# Side-chain replacements in an antibody Fv against Kbp

The target is the bacterial potassium binding protein Kbp.

Target sequence: MSNEEGIAGGAGMEGAAGGAGKTERTYVVQSGDTLSKIAKQYYGDANKYMDIFNANKDKLSDPDKIQVGQELIIP

Starting Fv, numbered sequentially along each chain: VH: EVQLQQSGTVLARPGASVKMSCEASGYTYSNEYFHWLKKRPGQGLEWIGTIDLEDGDTSYNQRFKGKAKLTAVTSTSTAYMELSSLTNEDSAVYYCTRQDFGPEPTEFEIYWGQGTTLTVSS VL: DIQMTQTTSSLSASLGDRVTISCRASQDIRKYLTWYQQKPDGTVKLLIYYTSILASGVPSRFSGSGSGTDYSLTISNLEQEDVANYFCQQLFSTPYTFGGGTKLEIK

In silico complex, binder last:
Amino acid sequence: MSNEEGIAGGAGMEGAAGGAGKTERTYVVQSGDTLSKIAKQYYGDANKYMDIFNANKDKLSDPDKIQVGQELIIP
Amino acid sequence: EVQLQQSGTVLARPGASVKMSCEASGYTYSNEYFHWLKKRPGQGLEWIGTIDLEDGDTSYNQRFKGKAKLTAVTSTSTAYMELSSLTNEDSAVYYCTRQDFGPEPTEFEIYWGQGTTLTVSS
Amino acid sequence: DIQMTQTTSSLSASLGDRVTISCRASQDIRKYLTWYQQKPDGTVKLLIYYTSILASGVPSRFSGSGSGTDYSLTISNLEQEDVANYFCQQLFSTPYTFGGGTKLEIK
Repeated sequence: MSNEEGIAGGAGMEGAAGGAGKTERTYVVQSGDTLSKIAKQYYGDANKYMDIFNANKDKLSDPDKIQVGQELIIP
Repeated sequence: EVQLQQSGTVLARPGASVKMSCEASGYTYSNEYFHWLKKRPGQGLEWIGTIDLEDGDTSYNQRFKGKAKLTAVTSTSTAYMELSSLTNEDSAVYYCTRQDFGPEPTEFEIYWGQGTTLTVSS
Repeated sequence: DIQMTQTTSSLSASLGDRVTISCRASQDIRKYLTWYQQKPDGTVKLLIYYTSILASGVPSRFSGSGSGTDYSLTISNLEQEDVANYFCQQLFSTPYTFGGGTKLEIK
């Protein structure tokens, strides 16, 4: 049930420009996203949202919430 | 304040099925997950499974696949668990919890229901 | 399955004391460790999540720490209201398993 293909496919797809696969995959925040929803999408487990938070502390150390258009590293 | 109200005590016979409910009220965050837990006397808590209130997606402890079925009704913020083919091993207190997430780490909470006691006896 | 162990099943302490309750995982849970308080009337609330983040409304005399497999909950300046069962849960991987609990009493 964790394999959601809202973007057609298998796991490990889609957010940003693609799976060039070099260093870090990224995701551009959409309306209605939370870190837990993104974690569910990429990891199949909403509880892993802190992996995303820790990887993006430079962008997210501000008390503000994630914002539409923001690019997040998905480790 | 979120409050979870679970359905009342159930007495059942072996082989039957029962369905219990957990209704949430109060303030809600951006996305919500209901968990179900089993507590038998003298034993630790066991996680049964989780349902995502938004889309109905479920995840189960392998030990409870085929035993438990989780459903939810988003409009009433109510989660349900059906237990089938009951045996005396199913006699327990069953808790629901609701896990709320937000975009920031400080927007995380887990609320507990009061428990539903199930007794299976011949 | 990841086994969670709280080796101390009960603990007795005096008002004003500082106590530490341990929780150990059978494998690395990368700080995905949660603490709960269950009061004598049966009500349960979240105290701490992700090892050390206090849940809303939890007094600062509660703190959590740990990494890898070893985690602890510390309660400073014990108050009568702290009489409760304290148990941990890992949220690292399914099934999300629980420790057996540590009952705290005030003498």

All structures and outcomes here come from computational prediction rather than measurement, and real binding may differ.

## CDR-H1, CDR-H3 and the light-chain edge

Round 1 combines VH N31H in CDR-H1 with VL F92H in CDR-L3, and predicted affinity is higher. VH H31 keeps the hydrogen bond to Kbp S36, gives up the one to T34 and rests against S36 as well as K37. VL H92 retains the backbone hydrogen bond to Kbp K48 without the packing that phenylalanine supplied. Elsewhere, VH Y33 gains a hydrogen bond to Kbp D45. Neither replacement can be credited alone, and both enter the parent, the best design so far.

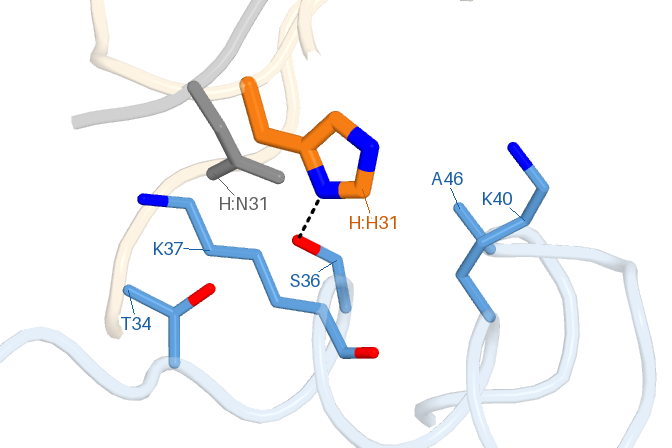
VH N31H near Kbp T34, S36 and K37, with the old side chain in gray, the new one in orange and target residues in blue. Only one of the repeated predictions is pictured each time, with dashes for its possible hydrogen bonds; the text goes by what most predictions agree on, which may be fewer bonds.

Round 2 makes VH F101D and VH P105N, both in CDR-H3, and predicted affinity is far lower. The VH F101 ring lies against Kbp S36, A46, N47 and Y49, whereas aspartate hydrogen-bonds to T34 and S36. VH P105 contacts Kbp Y49 and F53, but asparagine only grazes D64 and K65. The binding pose shifts, suggesting that polar contacts substitute poorly for this nonpolar packing. The parent stands.

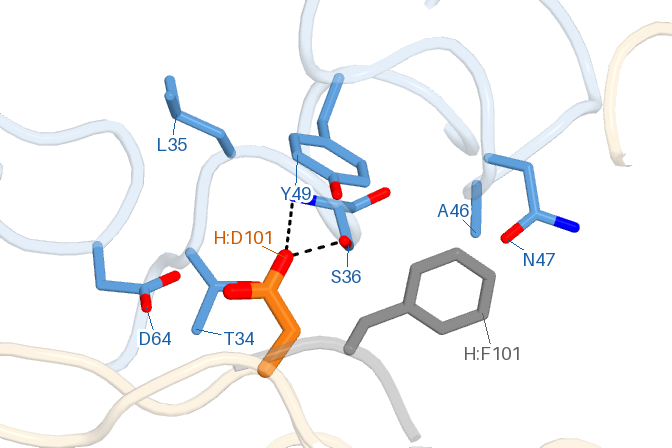
VH F101D among Kbp T34, S36, A46, N47 and Y49.

In round 3, VH F108E in CDR-H3 gives higher predicted affinity. Phenylalanine only brushes Kbp Y49, while glutamate forms a hydrogen bond with it, and VH P105 gains contact with Kbp L35. A carboxylate, able to accept a bond from a tyrosine hydroxyl, seems more useful here than a loosely engaged ring. This design becomes the parent.

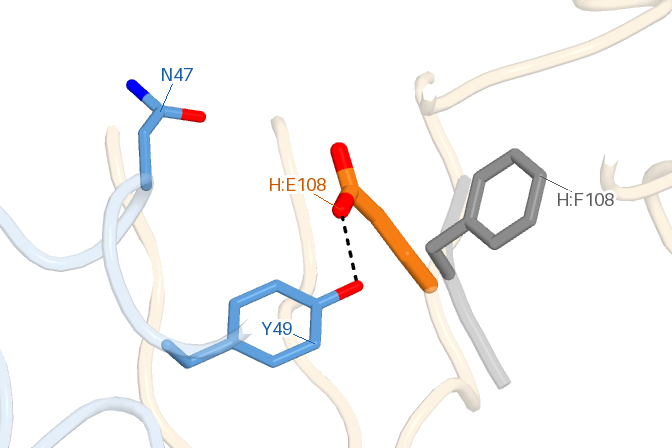
VH F108E beside Kbp N47 and Y49.

Round 4 pairs VH H31I with VL Y32Q in CDR-L1, and predicted affinity is lower. Isoleucine touches Kbp S36, K37, K40 and A46 but cannot hydrogen-bond through its side chain. Glutamine bonds to Kbp K48, giving up the tyrosine's packing against K48, M50 and D51 and its hydrogen bonds to D51. The salt bridge from VH E54 to Kbp K37 also disappears. Any of these losses could matter, and neither replacement is kept.

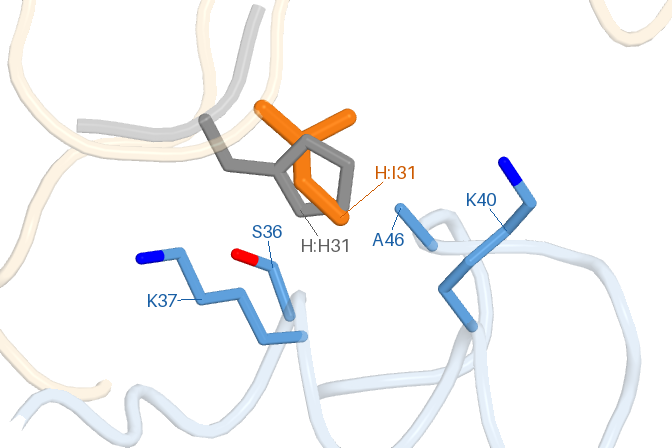
VH H31I near Kbp S36, K37, K40 and A46.

## The light-chain loops and CDR-H2

With VL Y50E in CDR-L2 and VL H92D, round 5 has far lower predicted affinity. Glutamate stays against Kbp M50 and adds Y49, but lacks the tyrosine's hydrogen bond to N54. Aspartate preserves the backbone bond to Kbp K48. Across the interface, VH H31 releases Kbp S36 and VH Y33 loses its bond to D45. The added negative charge may be poorly accommodated, though the local contacts do not explain so large a drop. The parent is unchanged.

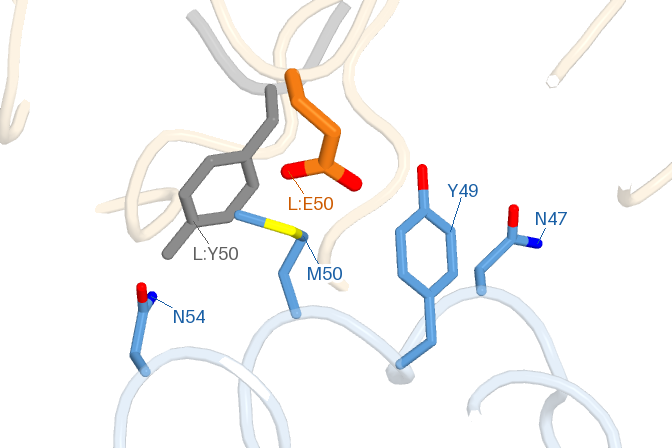
VL Y50E with Kbp Y49, M50 and N54.

Round 6 alters CDR-L1 with VL R30L and VL Y32E, and predicted affinity is lower. Arginine forms a salt bridge with Kbp D51, despite the like charge of K48 nearby, while leucine makes no lasting contact. Glutamate pairs with Kbp K48 but puts a negative charge beside D51. Both residues thus stop bonding to D51, a plausible cost, and the pair is discarded.

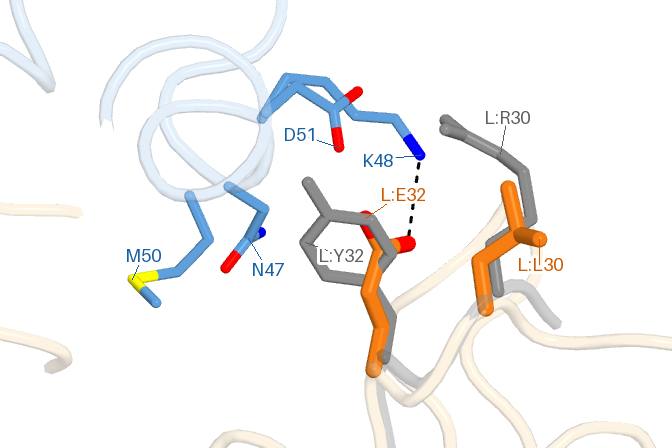
VL R30L and VL Y32E near Kbp K48, M50 and D51.

VH D57G in CDR-H2, the sole replacement of round 7, leaves predicted affinity about the same. Glycine loses the packing and salt bridge with Kbp K40. VH D52 and D55 also pair with that lysine, which may make this aspartate redundant. The parent is retained.

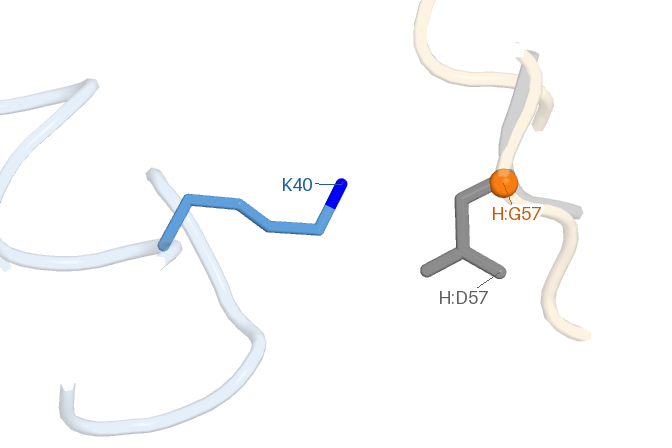
VH D57G beside Kbp K40.

## CDR-H3 and the surrounding loops

Round 8 introduces VH Q99S and VH T106D in CDR-H3, and predicted affinity is lower. The short serine no longer makes glutamine's hydrogen bond to Kbp N47. Threonine only skims Kbp Y49 and F53, while aspartate sits close to the like-charged D62. A lost bond and charge repulsion could each contribute, and neither replacement advances.

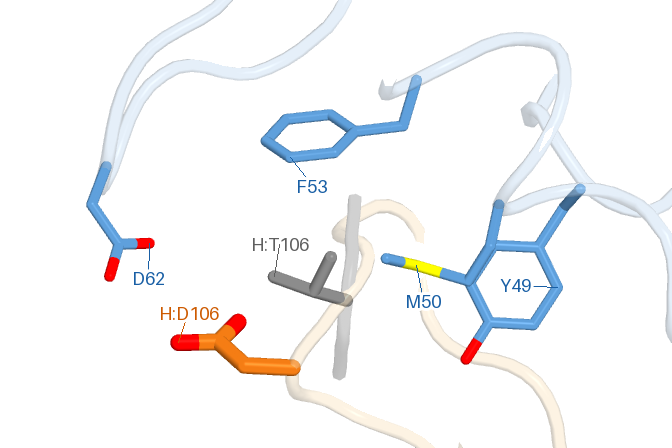
VH T106D near Kbp Y49, F53 and D62.

Predicted affinity for VH D57S with VL Y50R, in round 9, is lower. Serine trades the salt bridge to Kbp K40 for a hydrogen bond. Arginine lies along Kbp Y49 and M50 and bonds to N47 and Y49 instead of N54. Since VH position 57 tolerates even glycine, arginine is the likelier cause, although its contacts do not show why. The parent stays.

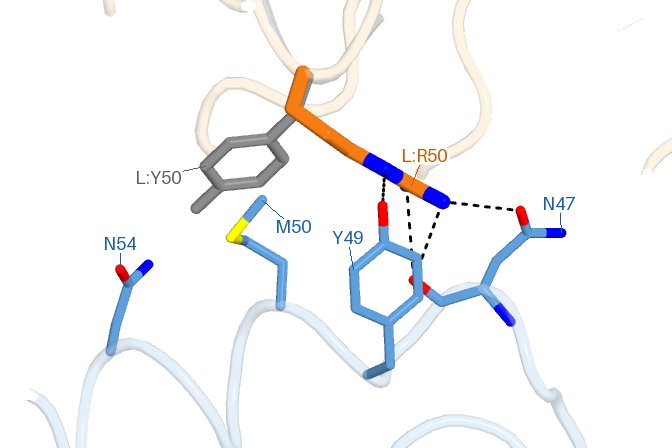
VL Y50R among Kbp N47, Y49, M50 and N54.

Round 10 tests VH Q99M and VL Y50N, giving far lower predicted affinity. Methionine cannot reproduce the hydrogen bond to Kbp N47 and hardly reaches it. Asparagine still touches Kbp M50 but bonds to Y49 rather than N54, and VH Y33 loses its bonds to Kbp D45 and A46. As in round 8, removing VH Q99 accompanies a decline without being isolated as its cause. Both replacements are dropped.

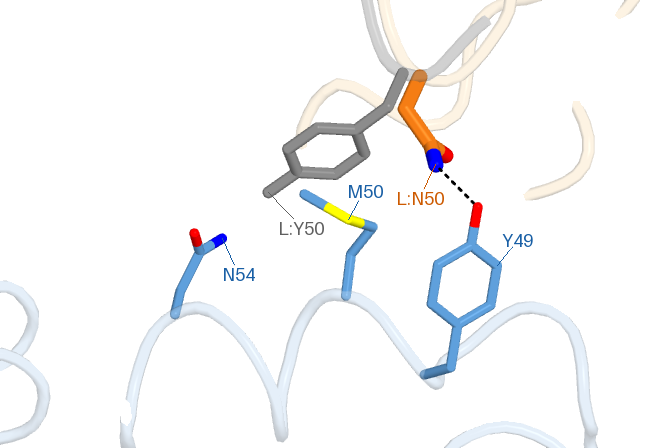
VL Y50N with Kbp Y49, M50 and N54.

In round 11, VH D57S joins VH G102L in CDR-H3, and predicted affinity is higher. Serine again hydrogen-bonds to Kbp K40. Neither glycine nor leucine at VH position 102 holds a target contact, but the neighbors rearrange: VH P103 meets Kbp K65, VH E104 meets P63, and VH P105 leaves L35 and gains D62. Leucine may restrict the flexible loop to a favorable shape, though it is not tested alone. Both replacements pass into the parent.

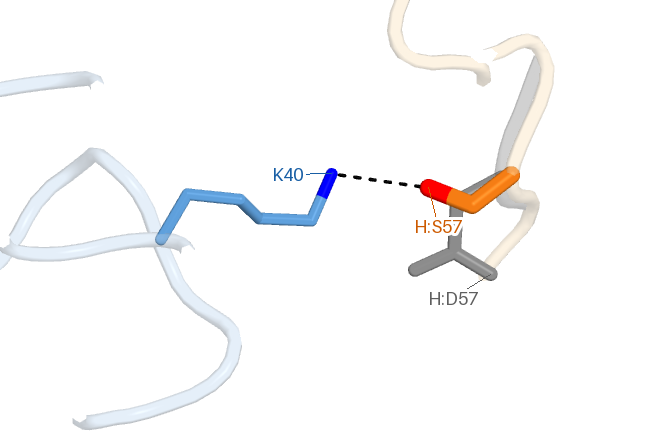
VH D57S beside Kbp K40.

Round 12 combines VH E107Y in CDR-H3 with VL L91I in CDR-L3, and predicted affinity is lower. Glutamate lies against Kbp D62 despite their like charges, whereas tyrosine makes no stable contact. Isoleucine keeps leucine's contact with Kbp N47 and adds a backbone bond to K48. VH P103 and E104 lose Kbp K65 and P63, so a disturbed CDR-H3 may outweigh any relief of repulsion. The parent is kept.

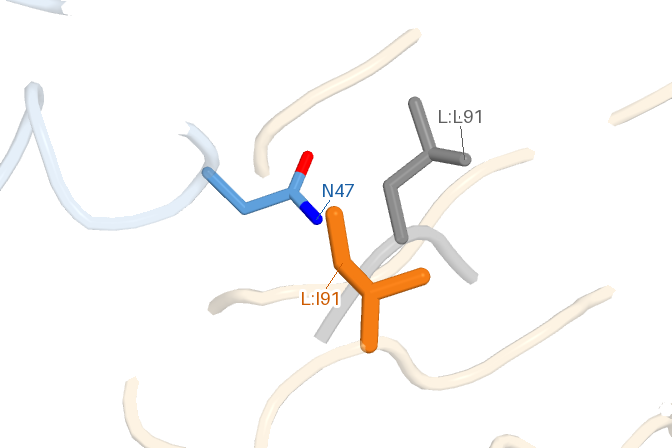
VL L91I next to Kbp N47.

VH H31I and VH T106K make up round 13, where predicted affinity is far lower. In this parent, VH T106 nestles against Kbp M50, F53 and D62 and bonds to D62 through both backbone and side chain. Lysine might seem a natural partner for that aspartate, but it holds no target contact, and isoleucine loses the histidine's contacts with Kbp S36 and K37. The pose shifts, perhaps because both anchors are gone, and the pair is set aside.

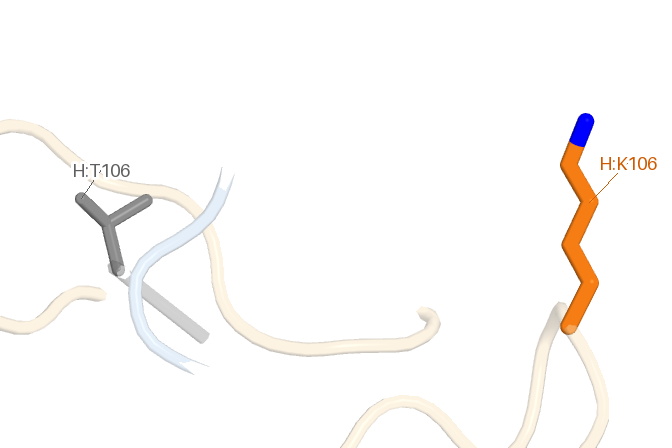
VH T106K with the old binder overlaid on the new pose, where no target residue is near enough to be drawn.

## CDR-L3, the heavy-chain loops, CDR-L1 and CDR-L2

Round 14 makes VL L91Q alone, and predicted affinity is essentially unchanged. Leucine's packing against Kbp N47 gives way to glancing contact with D45 and N47, while VL Y96 gains a hydrogen bond to N47. These changes may offset each other, and the parent keeps leucine.

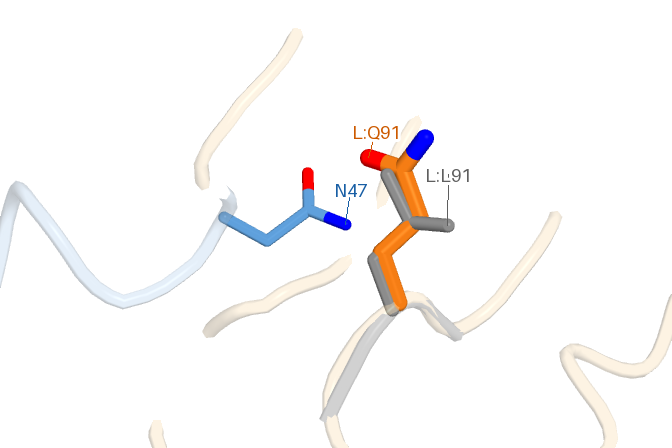
VL L91Q next to Kbp N47.

For round 15, VH D52K in CDR-H2 and VH P103L in CDR-H3 yield far lower predicted affinity. The charge reversal removes a salt bridge to Kbp K40, and VH E54 loses its bridge to K37. Leucine only brushes Kbp T34 and K65, where proline rested firmly on K65. A positive charge probably suits this lysine-bearing helix poorly, though losing the rigid proline may also count. Neither is adopted.

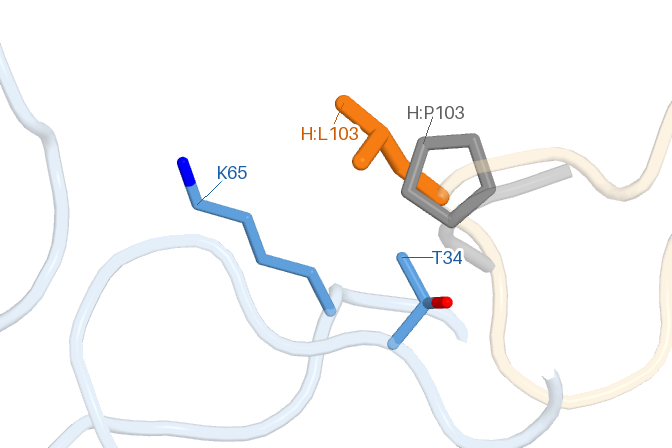
VH P103L near Kbp T34 and K65.

With VL R30S in round 16, predicted affinity is far lower. Serine loses the salt bridge to Kbp D51 and makes no lasting contact, and the tip of CDR-H3 loses contacts with Kbp D62, P63 and K65. Together with round 6, this suggests that the arginine's bridge outweighs its proximity to Kbp K48 and helps seat the Fv. Arginine stays.

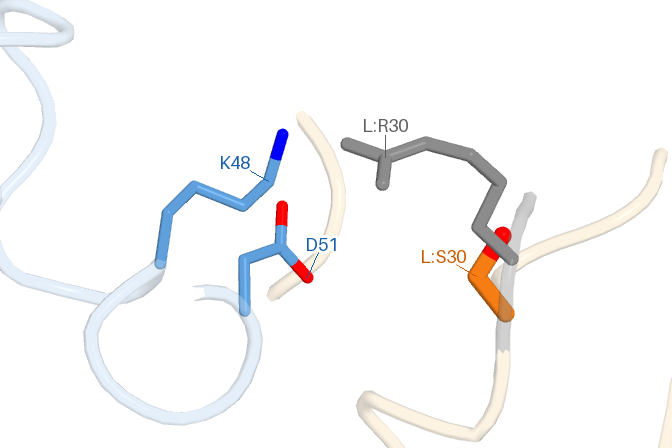
VL R30S near Kbp K48 and D51.

Round 17 tries VL Y50H, and predicted affinity is about the same. Histidine remains against Kbp M50 without bonding to N54, and VL I53 loses its own contact with M50. The N54 bond therefore looks dispensable. A ring may be what matters, although glutamate, arginine and asparagine were only tried in pairs. The parent is retained.

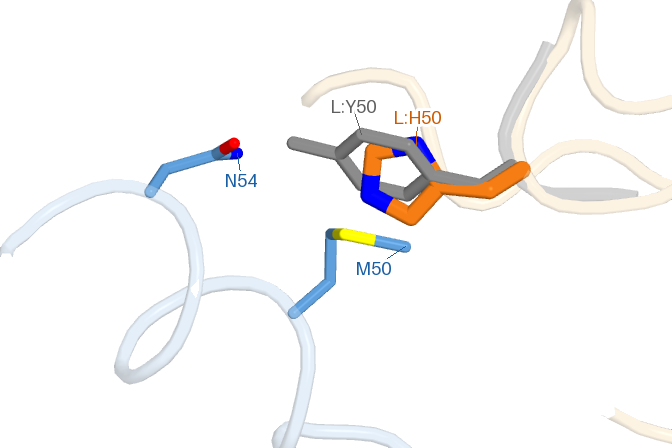
VL Y50H with Kbp M50 and N54.

## The interface as a whole

The best design is that of round 11, carrying VH N31H, D57S, G102L and F108E and VL F92H. Its predicted affinity is far higher than that of the starting Fv, and its interface is modelled with confidence.

Final sequence: VH: EVQLQQSGTVLARPGASVKMSCEASGYTYSHEYFHWLKKRPGQGLEWIGTIDLEDGSTSYNQRFKGKAKLTAVTSTSTAYMELSSLTNEDSAVYYCTRQDFLPEPTEEEIYWGQGTTLTVSS VL: DIQMTQTTSSLSASLGDRVTISCRASQDIRKYLTWYQQKPDGTVKLLIYYTSILASGVPSRFSGSGSGTDYSLTISNLEQEDVANYFCQQLHSTPYTFGGGTKLEIK

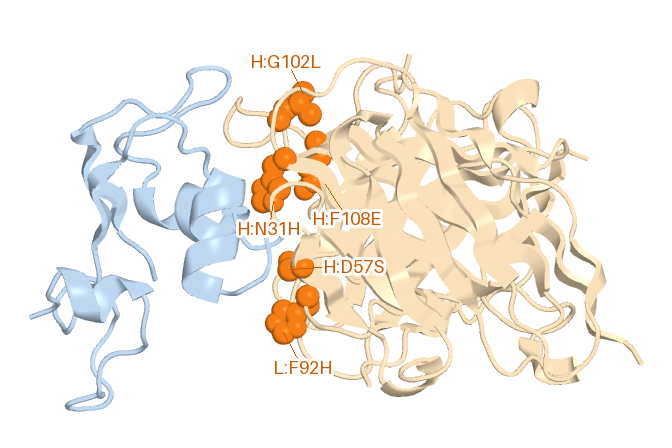
The final complex, with Kbp in pale blue, the Fv in pale orange and side chains that differ from the start as orange spheres.

The clearest preferences in the predictions, each isolated by a single replacement, are arginine at VL 30 to pair with Kbp D51 and glutamate at VH 108 to bond to Kbp Y49. VH 57 and VL 91 allow some variation, and VL 50 accepts tyrosine or histidine against Kbp M50.

With the weaker support of paired replacements, the predictions favor histidine at VH 31 beside Kbp S36, acidic CDR-H2 residues facing Kbp K37 and K40, and tyrosine at VL 32 across Kbp K48, M50 and D51. In CDR-H3, they favor VH Q99 bonding to Kbp N47, the VH F101 ring over Kbp A46 and Y49, and leucine at VH 102. VH P103, P105 and T106 supply compact side chains along Kbp F53 and the D62–K65 loop.

The predictions disfavor a positive charge at VH 52, either aspartate or lysine at VH 106, and exchanging well-packed rings for flexible or small polar side chains, even when these bring new hydrogen bonds.